# Minibinder variants against a Peptidase A2 domain-containing protein

The target was a Peptidase A2 domain-containing protein from Bacillota.

Target sequence: MKIYMTDGLPIVSVSLTYKGNTMYLNDVLLDTGSSTTIFDTDEVEEIGLIIDRTTGSPRRMYGVGGESELCYEQTVLNLEIDNFLMDSFQLQLGITRETYGFNGILGVDFMMKSGIIIDFKELIAMRK

Starting binder sequence: SKAEYKLLFASIVLEKGKEKGFTNDEIINFVFSVLRRAIKLDIGDPEIVKKHADTLIALAKKYGYEDAFNERLDDFKQIMKDYKKALEEYLKNN

Modelled complex:
Amino acid sequence: MKIYMTDGLPIVSVSLTYKGNTMYLNDVLLDTGSSTTIFDTDEVEEIGLIIDRTTGSPRRMYGVGGESELCYEQTVLNLEIDNFLMDSFQLQLGITRETYGFNGILGVDFMMKSGIIIDFKELIAMRK
Amino acid sequence: SKAEYKLLFASIVLEKGKEKGFTNDEIINFVFSVLRRAIKLDIGDPEIVKKHADTLIALAKKYGYEDAFNERLDDFKQIMKDYKKALEEYLKNN
């Protein structure tokens, strides 16, 4: 995936495939400082990636400086992020545009699972 | 509706938030964040915005947060005052 530097931050667009529907999610922060991946609920609802009462629970997400925000963590089956299919993934859903100004954050959980290599000179992120 | 999943999110937080270790203030702050997002989604329709506010108040009461909400009533009033001002600006541009 191509990295765009916006205000000094690495921004990507990712493809999301869920339940046979594909969308492109823009303005996603590529963040090695975040342990978890989160998407904005409004942005991903069009592919049916919505809060599921039965598979998840509220979670505390910590920002810089120790402030915390509520999000919802749930198990999502057969989610494909940037053509990497995950049989099961613990995804967070929240109000990230209001909180951070991004449509989502790709965290270390996805990077480790997919084997992402980040090249900041060439501004690309790719699987090994 | 545009706000449907936001109201569901608030309902779950009101139901389960205390058992997950959140304080009353944290839960009410989240309910207000949901209200602000729901307002943005339906900014041009004050009857729908009122319906969102009424739904969140009813949910707070349903899950035992009526007293905690009432302690924060001035904050709620400020959100609705900010909406009325934002609605005026919206109508000037549309």

All structures and binding effects described here were predicted computationally, not measured.

## Trial 1

The starting design served as the first reference. The edit was K to L at position 6, in helix 1, where lysine had hydrogen-bonded to target T41 and formed a salt bridge with D42. The modelled interface improved greatly, and the variant became the reference. L6 rested against target D42, while binder R37 gained a salt bridge to target E43. These contacts did not readily explain so large a gain.

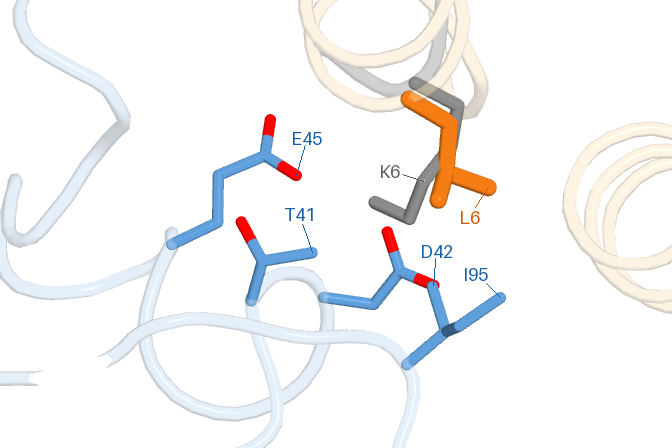
K to L at position 6, with the old side chain gray, the new one orange, and target T41, D42, E45 and I95 blue. Only one of the repeated predictions is pictured each time, with dashes for its possible hydrogen bonds; the text counts only contacts that most of the models share.

## Trial 2

Three edits came together: K to Q at position 16, I to N at position 28 and E to K at position 88. Only K16 had touched the target consistently, at P58. The modelled interface improved, and all three were carried forward. Q16 still lay against target P58 and the other two stayed out of contact, making position 16 the likeliest contributor, though this trial did not isolate it.

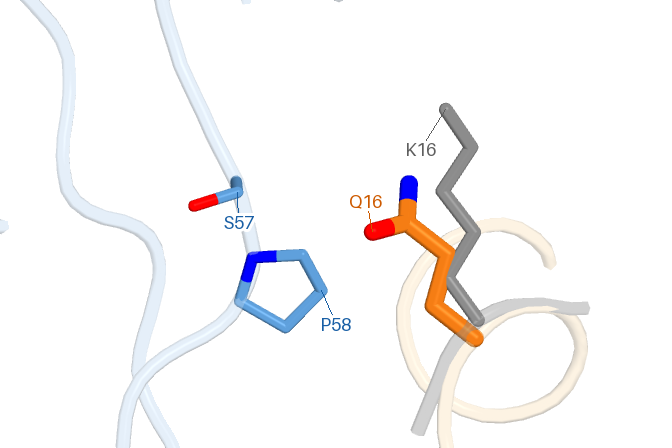
K to Q at position 16, beside target S57 and P58.

## Trial 3

This trial combined V to E at position 13, F to G at position 22 and L to P at position 41. V13 had contacted target P58, the loop residue F22 had covered target P58, R59, R60 and L70, and L41 had grazed target D42. The modelled interface deteriorated sharply, and the binder could not be placed reliably. Losing the aromatic ring, adding charge at a nonpolar contact or putting proline in helix 2 could each have contributed.

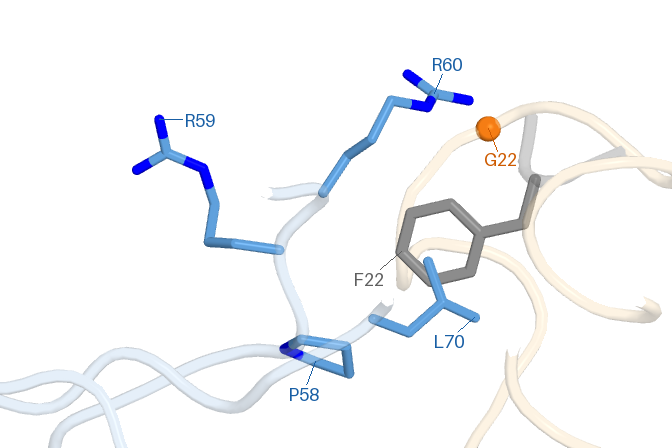
F to G at position 22, overlaid on the reference pose, with target P58, R59, R60 and L70.

## Trial 4

The edit was F to L at position 9, whose ring had nestled among target I51, C71, Y72, G94 and I95. The modelled interface deteriorated. The binder shifted, bringing L9 against target P58, L70, C71 and Y72 and separating binder Y5 from target E45 and I50. Leucine was probably too small to fill the ring's place.

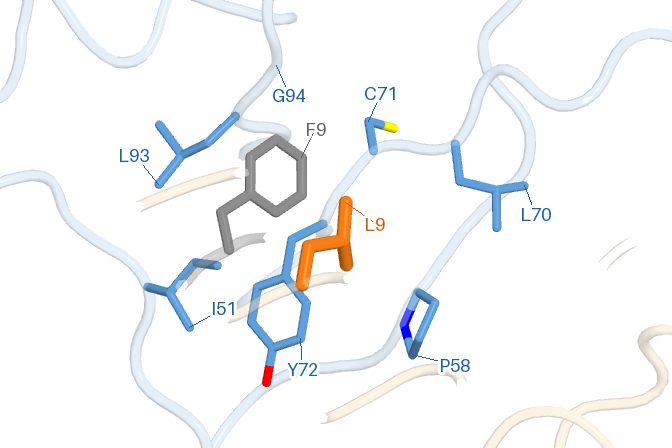
F to L at position 9, among target I51, P58, L70, C71 and Y72.

## Trial 5

In helix 2, S to Y at position 33 replaced a small residue lying against target I95. A large deterioration of the modelled interface followed. Y33 reached target I95 and E98, but binder Y5, L6 and F9 lost contacts with target I50, I95 and G94, respectively. The bulky ring may have disturbed the seating of helix 1.

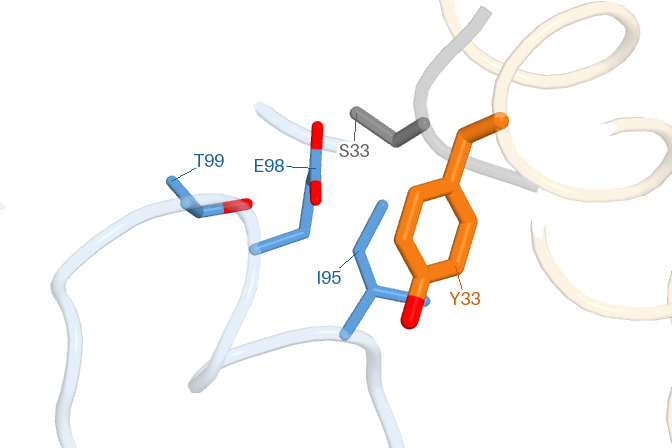
S to Y at position 33, near target I95, E98 and T99.

## Trial 6

E to D at position 15 shortened a side chain that had formed a salt bridge with target R53. The modelled interface deteriorated. D15 kept the bridge, but binder F9 lost target I95 and binder V13 lost target P58. Maintaining the charge pair with a shorter reach may have cost packing elsewhere.

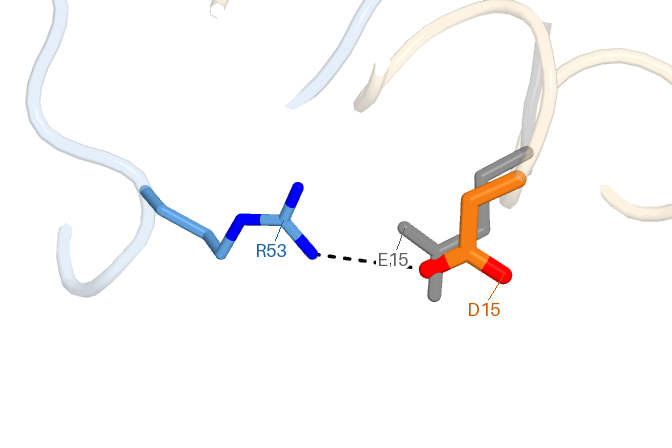
E to D at position 15, facing target R53.

## Trial 7

The edit I to L at position 12 reshaped a side chain that had touched target R53, P58 and Y72. The modelled interface was essentially unchanged, so the reference stayed. L12 kept target R53 and Y72 but lost P58, perhaps offset by a new contact between binder L8 and target I51.

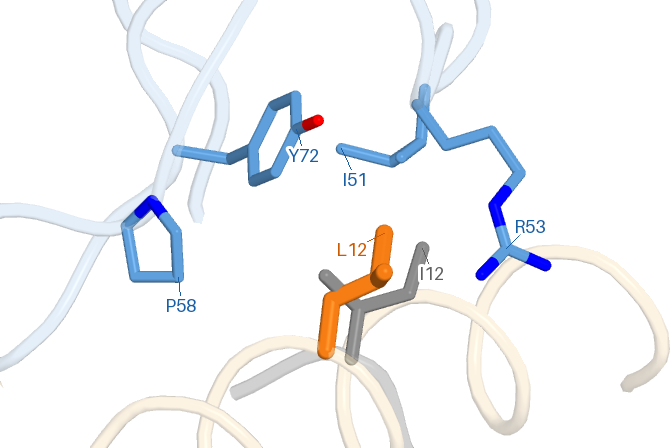
I to L at position 12, with target I51, R53, P58 and Y72.

## Trial 8

Q to K at position 16 restored the starting residue where glutamine had rested on target P58. The modelled interface deteriorated. K16 made no lasting contact, and binder E26 lost its packing against target R60 and L70. This reversal supported a role for Q16 in trial 2. A neutral amide may have suited the surface near target R53 better than a positive charge.

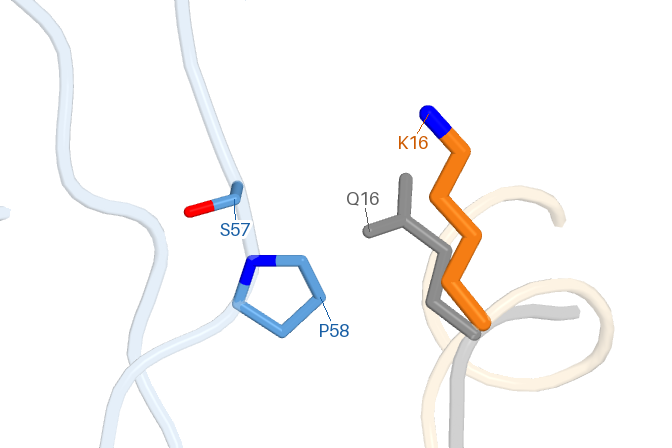
Q to K at position 16, beside target S57 and P58.

## Trial 9

The edit was I to Y at position 27, a helix 2 residue that had only brushed target L70. The modelled interface improved markedly, making this the new reference. Y27 itself still hardly reached the target, yet binder Y5 gained hydrogen bonds to target T41 and the backbone of I51, while some other helix 1 contacts were lost. The benefit was probably indirect, perhaps through altered packing between the binder's helices.

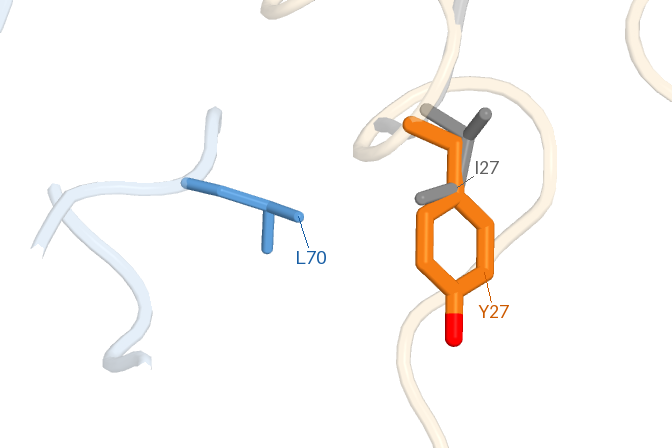
I to Y at position 27, near target L70.

## Trial 10

The edits were F to N at position 9, Q to L at position 16 and K to R at position 40. F9 had sat among target T41, I51, Y72, L93, G94 and I95. Q16 had hydrogen-bonded to target Y72 and the R53 backbone, and K40 had paired with target E98.

Together they caused the modelled interface to deteriorate. N9 touched only target I51, L16 packed without hydrogen bonds, and R40 kept the salt bridge. The losses at positions 9 and 16 were plausible causes but could not be separated.

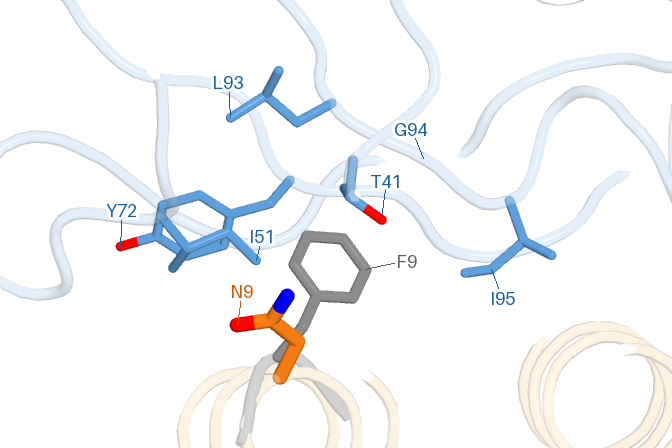
F to N at position 9, among target T41, I51, Y72, L93 and I95.

## Trial 11

Y to G at position 5 accompanied F to L at position 9 and M to I at position 80. Y5 had lain against target T41, E45, I50 and I51, F9 had filled the adjoining hydrophobic patch, and M80 had made no regular contact. The modelled interface deteriorated. G5 and I80 had no stable partners, and L9 reached only target T41 and I51, suggesting that removing the two rings left too little packing.

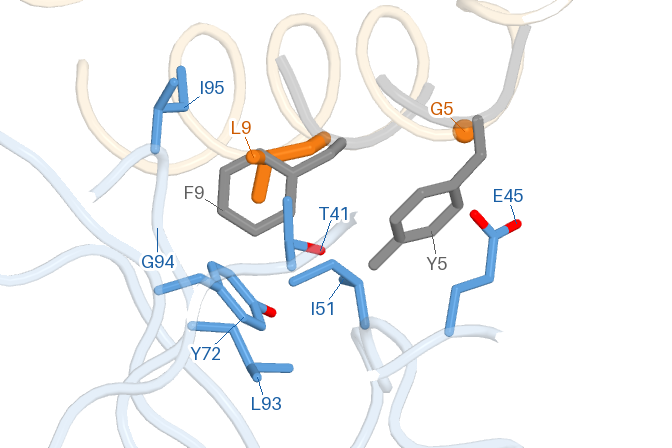
Y to G at position 5 and F to L at position 9, with target T41, E45, I51 and Y72.

## Trial 12

R to T at position 36 replaced an arginine that had only skimmed target E98. The modelled interface held about level, and the edit was not kept. T36 packed against that same glutamate. The arginine had formed no salt bridge to it, which may explain why its charge was dispensable.

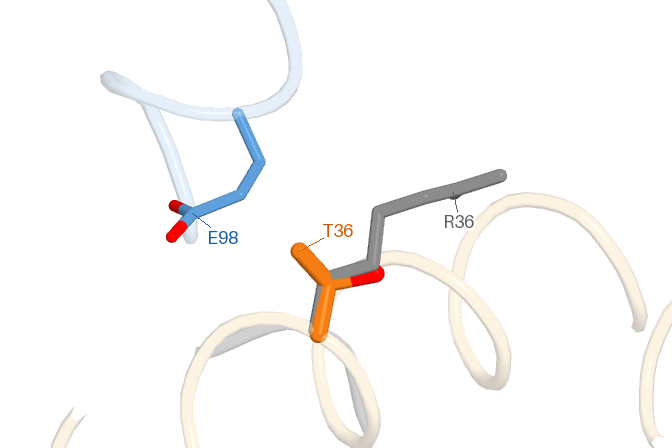
R to T at position 36, beside target E98.

## Trial 13

E to Q at position 26 neutralized a residue that had made a salt bridge to target R60 and a hydrogen bond to S68. Little changed in the modelled interface, and the reference stood. Q26 lost the bridge but retained the hydrogen bond and packed against both residues, so shape and polarity apparently mattered more than charge.

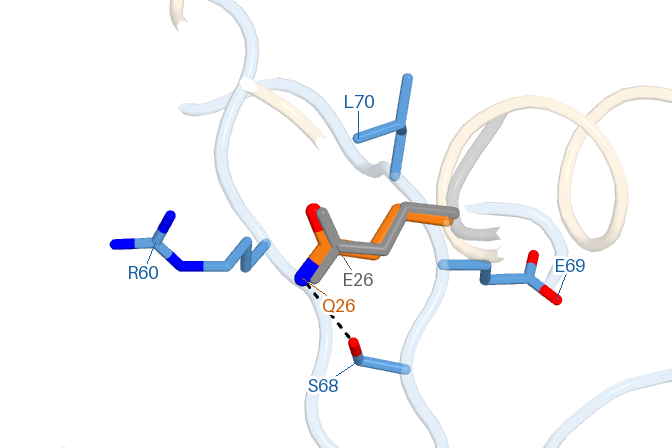
E to Q at position 26, with target R60, S68, E69 and L70.

## Trial 14

This variant carried Y to W at position 5, L to A at position 6 and F to D at position 22. Y5 had hydrogen-bonded to target T41 and the I51 backbone, L6 had touched target D42, and F22 had covered target P58 to R60 and L70. The modelled interface deteriorated severely, leaving no dependable binding pose. Losing the tyrosine hydroxyl or the nonpolar packing at positions 6 and 22 may have been responsible.

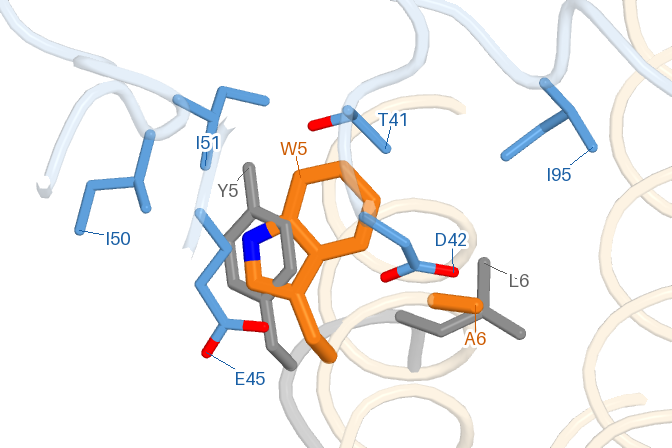
Y to W at position 5 and L to A at position 6, overlaid on the reference pose, with target T41, D42, E45 and I51.

## Trial 15

The edit was R to K at position 37, where arginine had formed salt bridges with target D40, D42 and E98. The modelled interface remained comparable, and the reference kept arginine. K37 bridged to target D40 and E98 and packed against D42 and I95. Either long, positive side chain seemed to suit this acidic cluster.

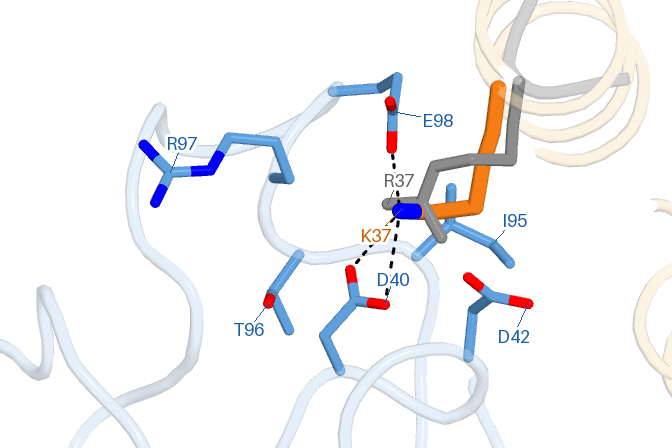
R to K at position 37, among target D40, D42, I95 and E98.

## Trial 16

F to S at position 9 was combined with F to Y at position 22 and V to D at position 34. F9 had occupied the patch around target I51 and Y72, F22 had lain over target P58 to R60 and L70, and V34 had touched target I95. The modelled interface deteriorated greatly, and the binder's placement became uncertain. Polar serine and charged aspartate probably matched their hydrophobic surroundings poorly, although no edit was isolated.

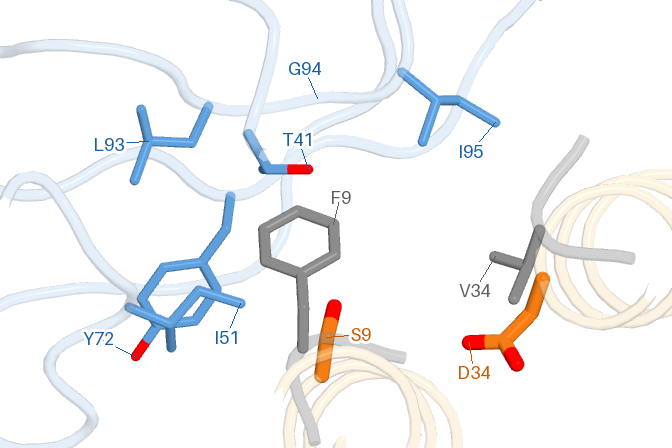
F to S at position 9 and V to D at position 34, with target I51, Y72, L93 and I95.

## Trial 17

The edits were Y to P at position 5, Y to M at position 27 and N to E at position 29. Y5 had hydrogen-bonded to target T41 and I51, Y27 had grazed target L70, and N29 had hydrogen-bonded to target E67 and the S68 backbone.

The modelled interface deteriorated steeply. P5 touched only target E45, M27 leaned on target L70, and E29 had no steady partner. Possible causes included the loss of either tyrosine, proline's effect on helix 1, and repulsion of E29 by target E67 and E69.

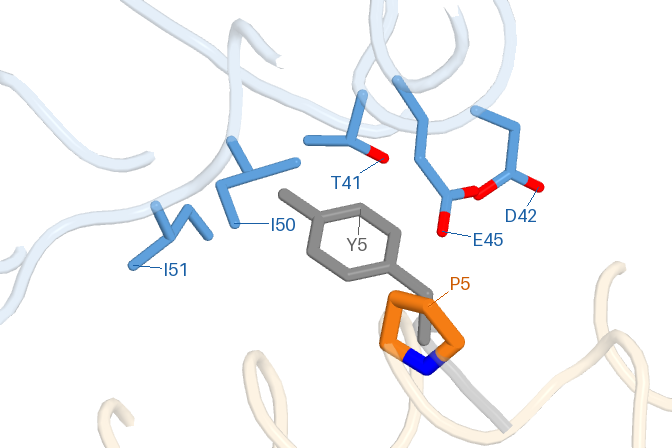
Y to P at position 5, near target T41, D42, E45, I50 and I51.

## Trial 18

V to I at position 13 enlarged a side chain that had contacted target L70 and Y72. The modelled interface was much the same, and the edit was not adopted. I13 additionally reached target C71, so there appeared to be room for another carbon but little to gain from it.

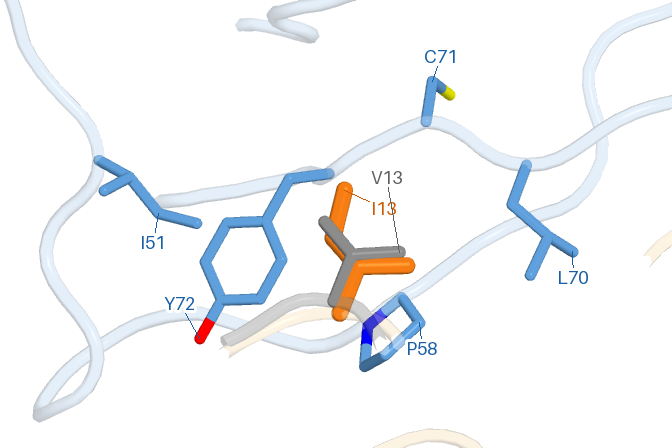
V to I at position 13, with target L70, C71 and Y72.

## Trial 19

F to Y at position 9 added a hydroxyl to the ring seated among target T41, I51, Y72, L93, G94 and I95. The modelled interface showed no clear change, and the reference was retained. Y9 kept most of that packing and hydrogen-bonded to the backbone of target L93. Alongside the result for leucine, this suggested that the aromatic ring was what mattered.

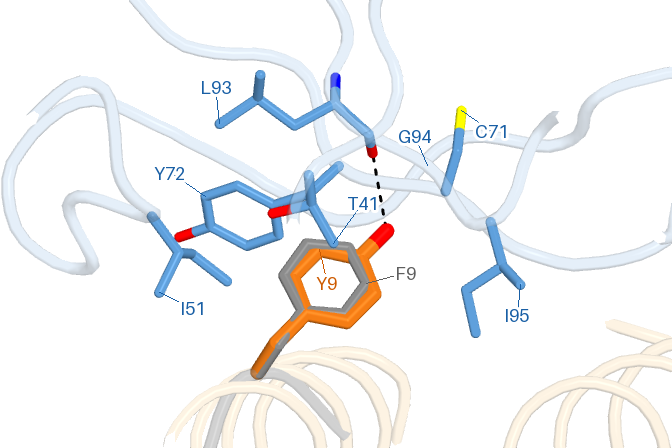
F to Y at position 9, among target T41, I51, Y72, L93 and I95.

## Final design and what the predictions favored

The best design was the trial 9 variant, with a modelled interface greatly improved over the start. It carried K to L at position 6, K to Q at position 16, I to Y at position 27, I to N at position 28 and E to K at position 88.

Final binder sequence: SKAEYLLLFASIVLEQGKEKGFTNDEYNNFVFSVLRRAIKLDIGDPEIVKKHADTLIALAKKYGYEDAFNERLDDFKQIMKDYKKALKEYLKNN

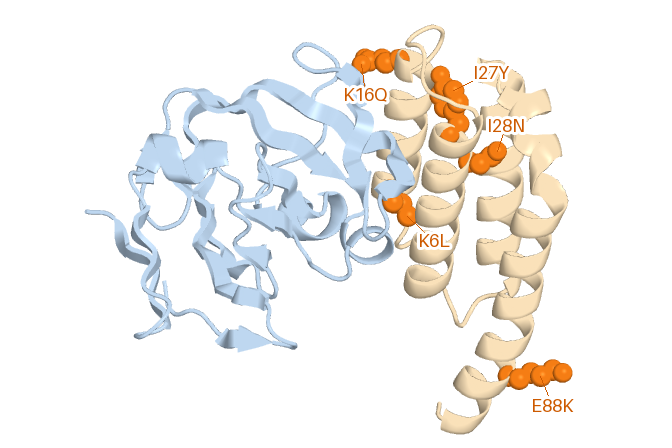
The final complex, with the target pale blue, the binder pale orange and side chains differing from the start as orange spheres.

The predictions favored an aromatic ring at binder position 9, against target I51, Y72 and I95, supported by aliphatic residues at 12 and 13. Binder Y5, by target T41 and I51, and binder F22, over target P58 and L70, also appeared to carry the interface, though both were edited only in combination. Leucine was preferred to lysine at 6, and tyrosine to isoleucine at 27, despite little direct contact.

Around this core, the predictions favored glutamate at 15 to reach target R53 and glutamine at 16. Either arginine or lysine served at 37, facing the target's acidic cluster, whereas charge was optional at 26 and 36. They disfavored a smaller residue at 9, a shorter acid at 15, lysine at 16 and a bulky ring at 33. Combined edits also argued, less directly, against helical prolines and acidic residues at 13, 22, 29 or 34.